# Side-chain recognition between a minibinder and a DUF1828 protein

The target was a DUF1828 domain-containing protein from Chitinophagaceae.

Target sequence: MVKLLNSHIVIDKEIALGLFNNESYVQMIYYEQNGTLVMAKDSDDMFKSFHKAKREILKDKNLLGDKAVNIREFIIDHAIAETNRPLTYFADEAMHILNIYFE

Starting minibinder sequence: SSLKEEFIEFAKRLGNDVDAIIEELEKIGKEEIEKLLRRDDISEEEKKERIEHLYEVFEKAVEYLRKNPGDEDKIIKPVRLFLTILELQLN

Computed backbone of the complex, before any changes:
Amino acid sequence: MVKLLNSHIVIDKEIALGLFNNESYVQMIYYEQNGTLVMAKDSDDMFKSFHKAKREILKDKNLLGDKAVNIREFIIDHAIAETNRPLTYFADEAMHILNIYFE
Amino acid sequence: SSLKEEFIEFAKRLGNDVDAIIEELEKIGKEEIEKLLRRDDISEEEKKERIEHLYEVFEKAVEYLRKNPGDEDKIIKPVRLFLTILELQLN
Repeated sequence: MVKLLNSHIVIDKEIALGLFNNESYVQMIYYEQNGTLVMAKDSDDMFKSFHKAKREILKDKNLLGDKAVNIREFIIDHAIAETNRPLTYFADEAMHILNIYFE
Repeated sequence: SSLKEEFIEFAKRLGNDVDAIIEELEKIGKEEIEKLLRRDDISEEEKKERIEHLYEVFEKAVEYLRKNPGDEDKIIKPVRLFLTILELQLN
């Protein structure tokens, strides 16, 4: 599951481990035309070369391995609805990229 | 099937033919630019910015493809990243 909770993206442990491994940072960018947040591990230099992404801390949500990422700047900059809710997503395991859909 | 899925399957079969992959990506990019230019709901400044970004991303894709010939996994990723940028920036 991926959800919006208190201006954070909360990511279940299985998804976060498969996409981001043990890294402490992610990089992400929001494409307003499609309502899509795209997220990859910070060490992904190819992703960094293609996307003009912002770096954020990949926080521990709990001791079980669930992760959280602060997206308050994106919410403000793009007028994203702040309502706590589950989010539609696509976890691209081959590319190690998380696509999150706000529309 | 979508254009991205068809191209990814084509690129997998080409394997080591990086020049053929680059040529097809260029063709796809030009076709999408022509579609963007015909839109009347986007300002000319925004069209210019999106086209400039696409050229930057295309050059990066070419650079990665030429560095890693024959490595299927390292060929597919820059292709998919380029096609993703196309979709997210030109639609």

All structures and effects described here came from computational prediction, and none was confirmed by experiment.

## 1. Q89N

The substitution Q89N, in the binder's fourth helix, was predicted to diminish binding. The glutamine had rested against target Y31, a strand residue, whereas the mutant could not be placed reliably on the target. Asparagine offers the same amide on a shorter arm and is less comfortable in a helix, so either reach or helix stability may have suffered. The starting design remained the current lead.

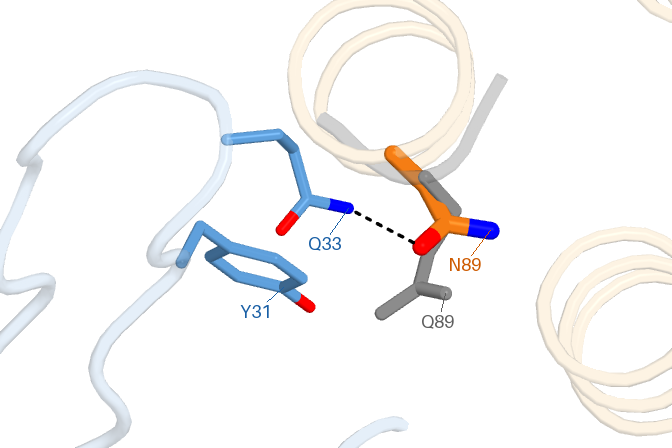
Q89N is shown beside target Y31 and Q33, with the old side chain in gray, the new one in orange and target residues in blue. The close-ups each come from a single predicted structure, whose polar contacts are dashed; the text counts only contacts that most of the models share.

## 2. L88M

Methionine in place of binder L88 was expected to hurt. From the fourth helix, the leucine had lain against target Y31, N34 and T36; with methionine, the modelled arrangement of the two proteins became uncertain. Both residues are hydrophobic, which suggested that this patch suited the compact, branched shape of leucine in particular. L88 was kept.

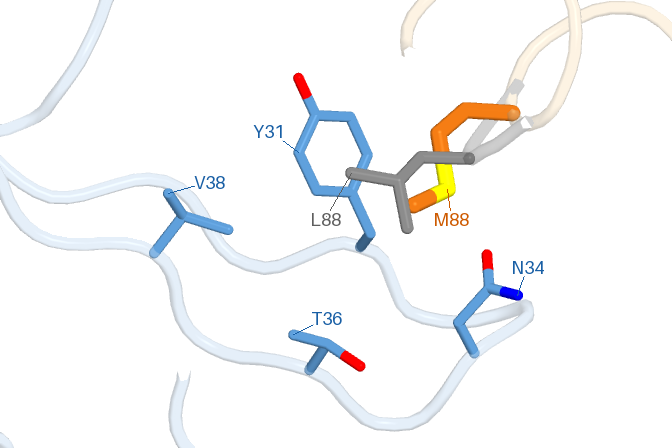
L88M is shown with target Y31, N34, T36 and V38.

## 3. Y64V

Y64V, in the binder's third helix, was also predicted to diminish binding. The tyrosine had covered M46, S49 and F50 on a target helix and formed a hydrogen bond with S49. No dependable complex emerged with valine, whose short side chain may have covered too little of that surface. The substitution was dropped.

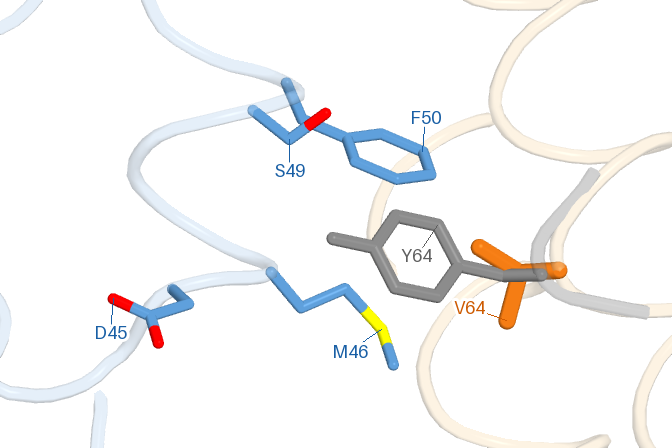
Y64V appears alongside target D45, M46, S49 and F50.

## 4. Y64I

Isoleucine at the same position, Y64I, left predicted binding about unchanged. It preserved the contacts with target M46 and F50 but lost those with S49, including the hydrogen bond. Elsewhere, binder I85 came into contact with target F50. Hydrophobic contact may therefore have made up for the missing polar interaction, but with no net gain the current lead retained tyrosine.

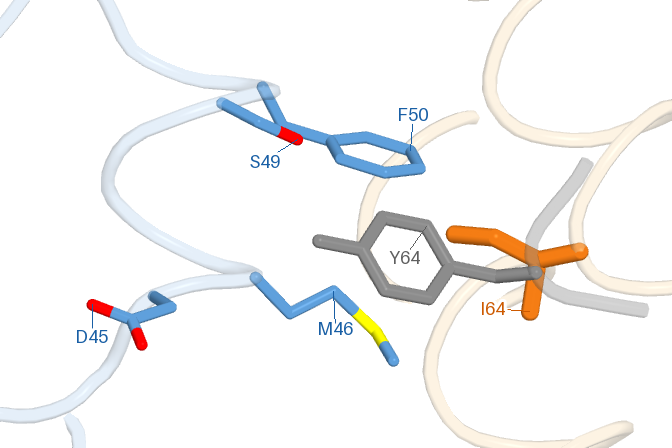
Y64I is drawn with target D45, M46, S49 and F50.

## 5. E87L

Replacing E87 of the binder's fourth helix with leucine was expected to hurt. The glutamate had only grazed target N34, yet the mutant had no well-defined position on the target. So marginal a contact did not explain the result, although a charged residue may simply have suited this peripheral site better than a hydrophobic one. E87 stayed.

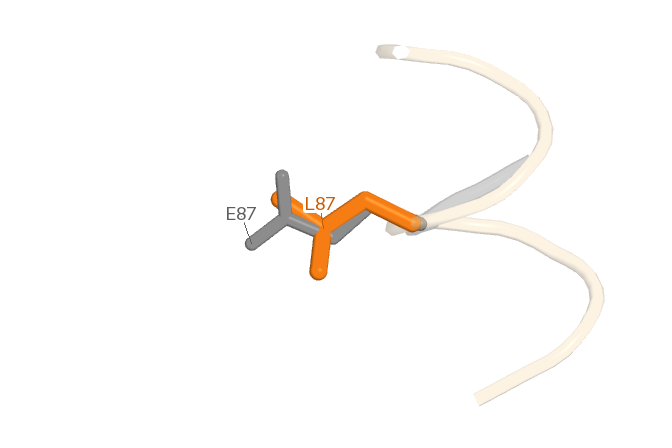
E87L is shown with no target residue near enough to be drawn.

## 6. V57A

V57A, in the binder's third helix, was predicted to boost binding greatly. Alanine touched target F50, as valine had, and the informative changes occurred nearby. Binder H53 gained a contact with target Y31 and a hydrogen bond to the backbone of target F50, while binder Q89 lost its contact with Y31.

The smaller side chain plausibly let the helix settle more closely around the phenylalanine, bringing H53 within reach. Alanine also favors helices more than valine does, which may have contributed. This mutant became the current lead.

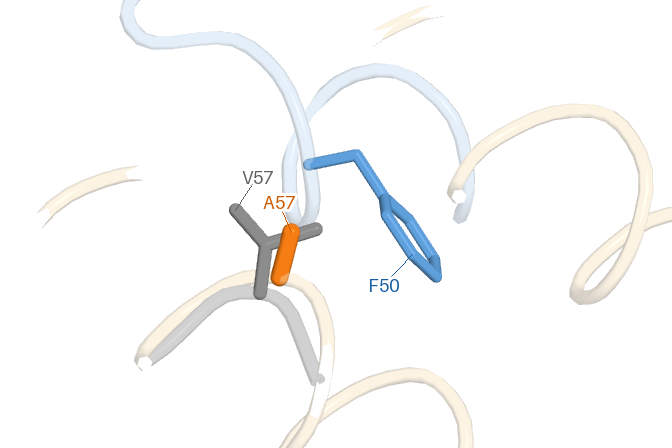
V57A is shown next to target F50.

## 7. F82Y

Predicted binding was essentially indifferent to F82Y, in the binder's fourth helix. Phenylalanine and tyrosine each made only glancing contact with target F50, and the added hydroxyl apparently found no useful partner on the target. The current lead, carrying V57A alone, was retained.

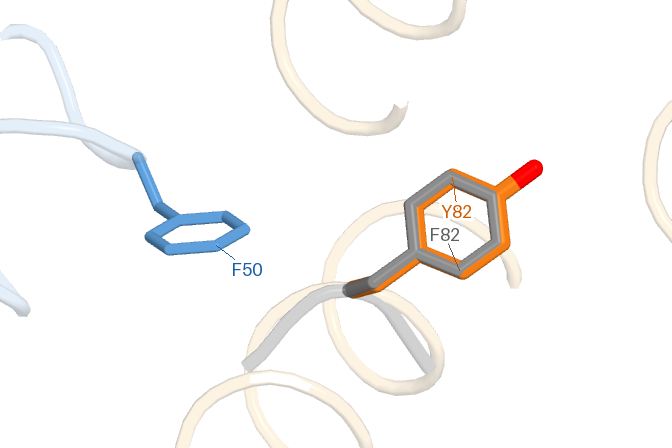
F82Y is drawn with target F50.

## 8. L81K

The substitution L81K was expected to hurt severely. In the current lead, this leucine of the fourth helix sat among target M46, F47, F50 and M95, a thoroughly hydrophobic group. With lysine, the prediction no longer settled on a credible complex. The likely cause was the cost of taking a charged amine out of water and burying it among nonpolar side chains. L81 was kept.

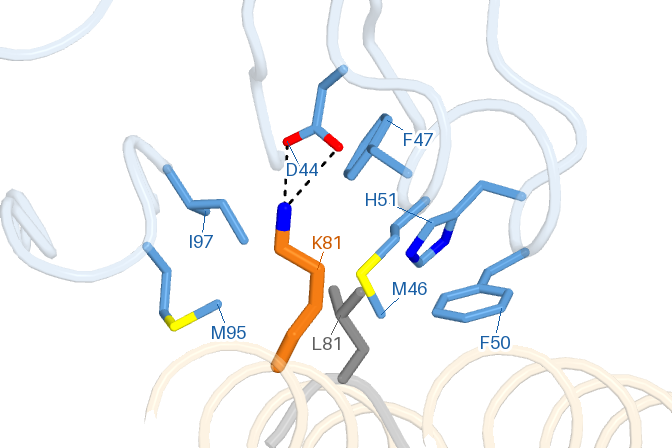
L81K is shown amid target D44, M46, F47, F50, H51, M95 and I97.

## 9. Y64L

Leucine at binder position 64, Y64L, was predicted to diminish binding. Like isoleucine, it maintained contact with target M46 and F50 while giving up S49 and its hydrogen bond. In this mutant, however, binder L81 also lost contact with target F47.

The hydrogen bond alone was an incomplete explanation, since Y64I had lost it without evident cost. Side-chain shape may have mattered, as may the background, because isoleucine was tried before V57A was introduced. Tyrosine stayed.

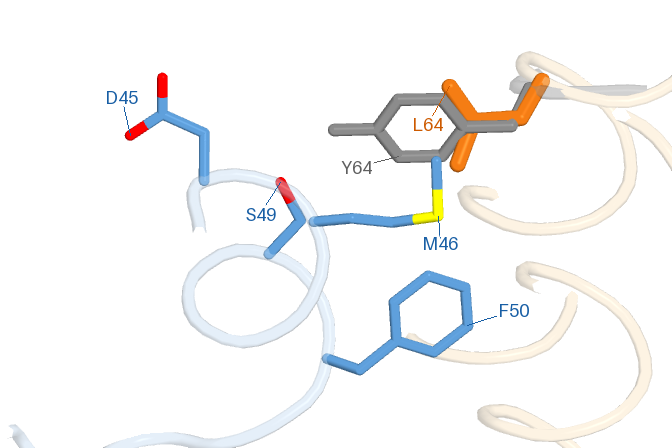
Y64L appears with target D45, M46, S49 and F50.

## 10. Y64M

A large loss of binding was predicted for Y64M. The tyrosine's contacts with target M46, S49 and F50 gave way to a complex too uncertain to interpret. Methionine is long and hydrophobic, but its flexible chain may have been a poor stand-in for a rigid ring. Taken with valine, isoleucine and leucine, it indicated that hydrophobicity alone did not satisfy this site. The current lead was unchanged.

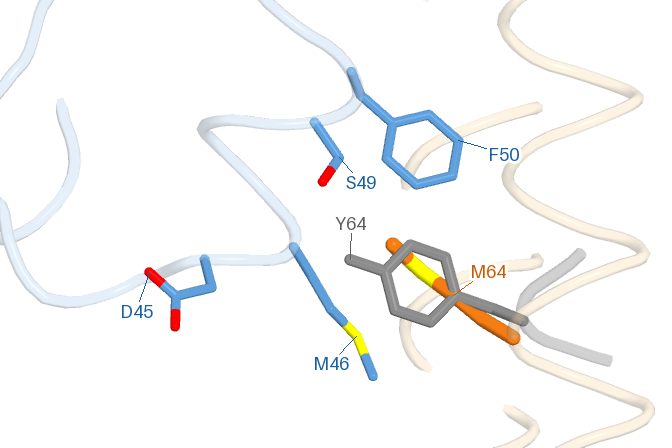
Y64M is shown against target D45, M46, S49 and F50.

## 11. E87I and N91D

Together, E87I in the fourth helix and N91D at the binder's C-terminus were expected to hurt. Binder E87 had brushed target N34, and binder N91 had brushed target Q33 and N34. Neither replacement made persistent contact with the target, although binder Q89 regained its contact with target Y31.

The loss could not be assigned to either substitution. It was compatible with the earlier result for a hydrophobic residue at position 87, but the new negative charge at position 91 might equally have mattered. Neither was carried forward.

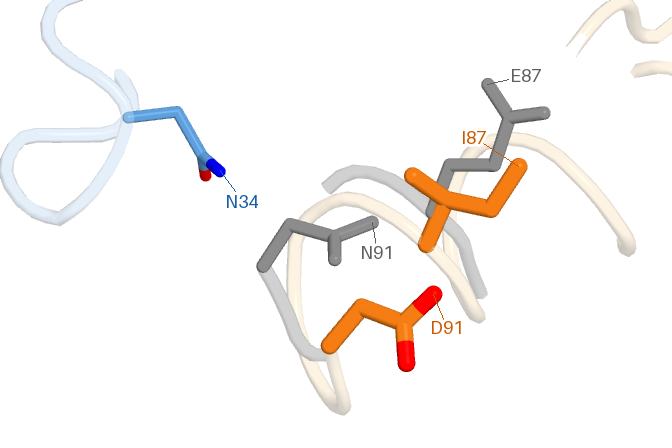
N91D and E87I are shown with target N34.

## 12. L88F

Enlarging binder L88 to phenylalanine was predicted to diminish binding. The ring still met target Y31 and N34, and the hydrogen bond from this residue's backbone to target Q33, present in the current lead, survived. Contact with target T36, however, was exchanged for contact with V38.

Reaching a more hydrophobic neighbor thus brought no benefit. As with methionine, the shape of the replacement probably fitted this patch less well than that of leucine, which was retained.

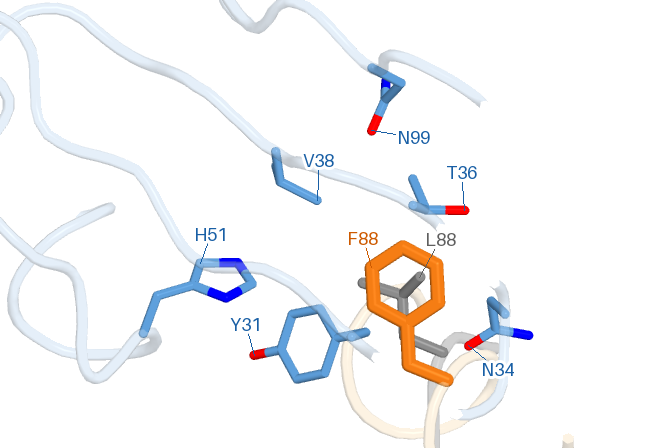
L88F is drawn among target Y31, N34, T36, V38, H51 and N99.

## 13. I85S

I85S, in the binder's fourth helix, was expected to hurt badly. The isoleucine had leaned against the rings of target F50 and H51, and the serine mutant could not be docked with any certainty. A small polar side chain presumably left those rings poorly covered, weakening the hydrophobic region shared with binder L81 one turn away. I85 was kept.

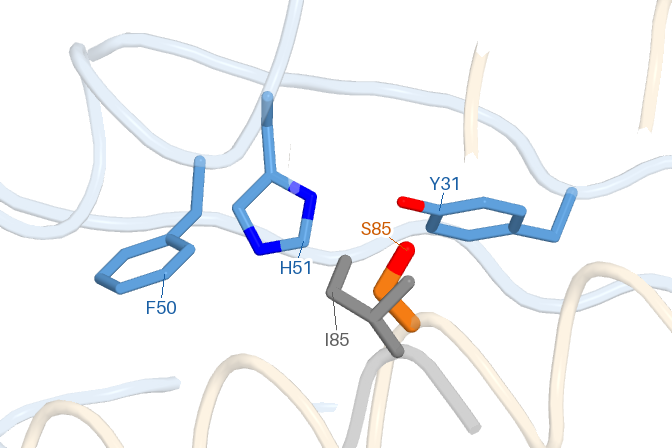
I85S is shown with target Y31, F50 and H51.

## 14. K77R

The conservative substitution K77R, in the binder's fourth helix, was predicted to boost binding. Lysine had formed a salt bridge with target D44 and lain along target M46 and M95. Arginine preserved all of this and added a hydrogen bond to the backbone of M95.

Its guanidinium group can donate hydrogen bonds in several directions, which probably allowed it to engage both target loops at once. The mutant, now carrying V57A and K77R, became the current lead.

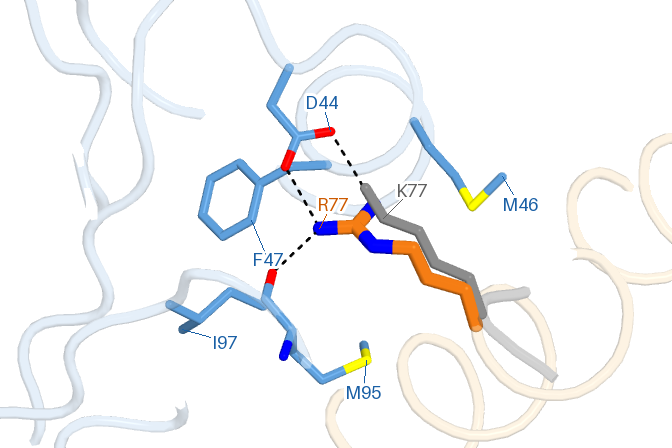
K77R appears with target D44, M46, F47, M95 and I97.

## 15. L3V

L3V, in the binder's first helix, made no appreciable difference to predicted binding. Neither leucine nor valine had any lasting contact with the target, consistent with a modest change away from the interface. It was not adopted.

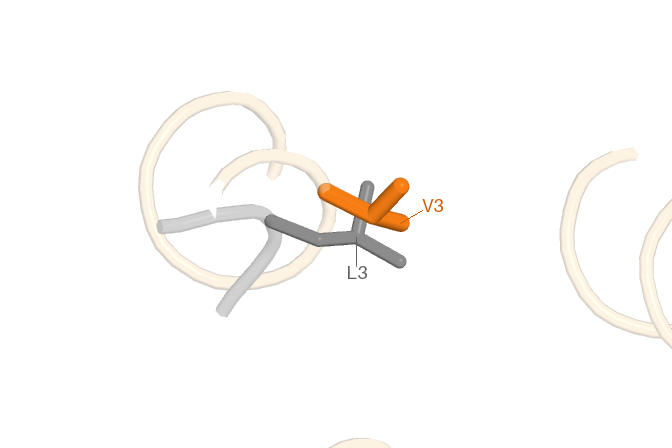
L3V is shown without target residues, none being close enough to draw.

## 16. K60T and T84D

The pairing of K60T in the binder's third helix with T84D in its fourth was expected to help. Threonine at position 60 contacted target S49 and F50, just as lysine had. Position 84, previously without a stable target contact, now lightly touched target I97. Binder Y64 lost its close packing against target S49, though it kept the hydrogen bond.

These small shifts did not readily explain the gain, and neither substitution was tested alone. Both were carried forward.

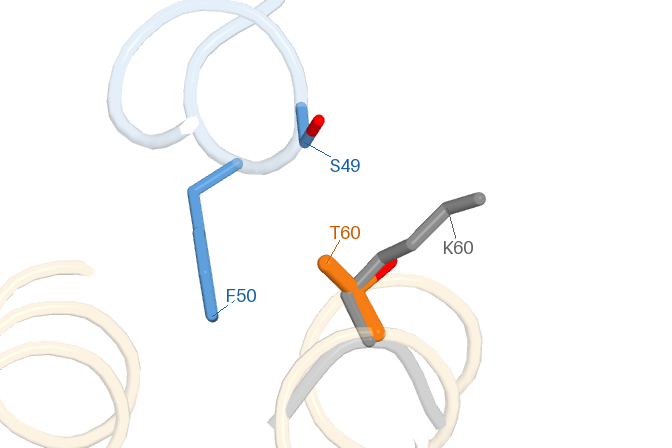
K60T is shown beside target S49 and F50.

## The resulting design

The best design combined V57A, K60T, K77R and T84D. It was predicted to bind far better than the starting design, and its interface was modelled with confidence.

Final sequence: SSLKEEFIEFAKRLGNDVDAIIEELEKIGKEEIEKLLRRDDISEEEKKERIEHLYEAFETAVEYLRKNPGDEDKIIRPVRLFLDILELQLN

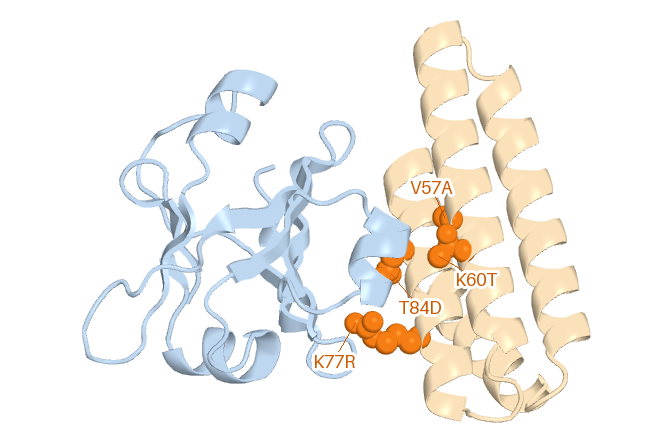
The whole final complex is shown with the target in pale blue, the binder in pale orange and side chains that differ from the start as orange spheres.

## What the target wanted from a binder

The predictions favored a close hydrophobic fit around target M46, F47, F50 and M95, supplied by the binder's third and fourth helices. Binder L81 and I85 were central, with P78 against target M46 and A61 against F50. Position 57 did best with a small alanine, which apparently let H53 reach target Y31 and the F50 backbone. Tyrosine was unsurpassed at position 64, matched only by isoleucine in the starting background, and leucine was preferred at position 88, against target Y31 and T36.

Around this core, the models favored complementary polar groups. Binder R77 paired with target D44 and the M95 backbone, binder R80 with target D92, and binder E56 with target K52, while binder Q89 formed a hydrogen bond with target Q33. Of these positions only 77 and 89 were varied, favoring arginine over lysine and glutamine over asparagine. T60 and D84 were supported only as a pair.

The predictions argued most strongly against a charge at binder position 81, a small polar residue at 85 and methionine at 64. They also disfavored valine or leucine at 64, methionine or phenylalanine at 88, and leucine in place of the peripheral E87.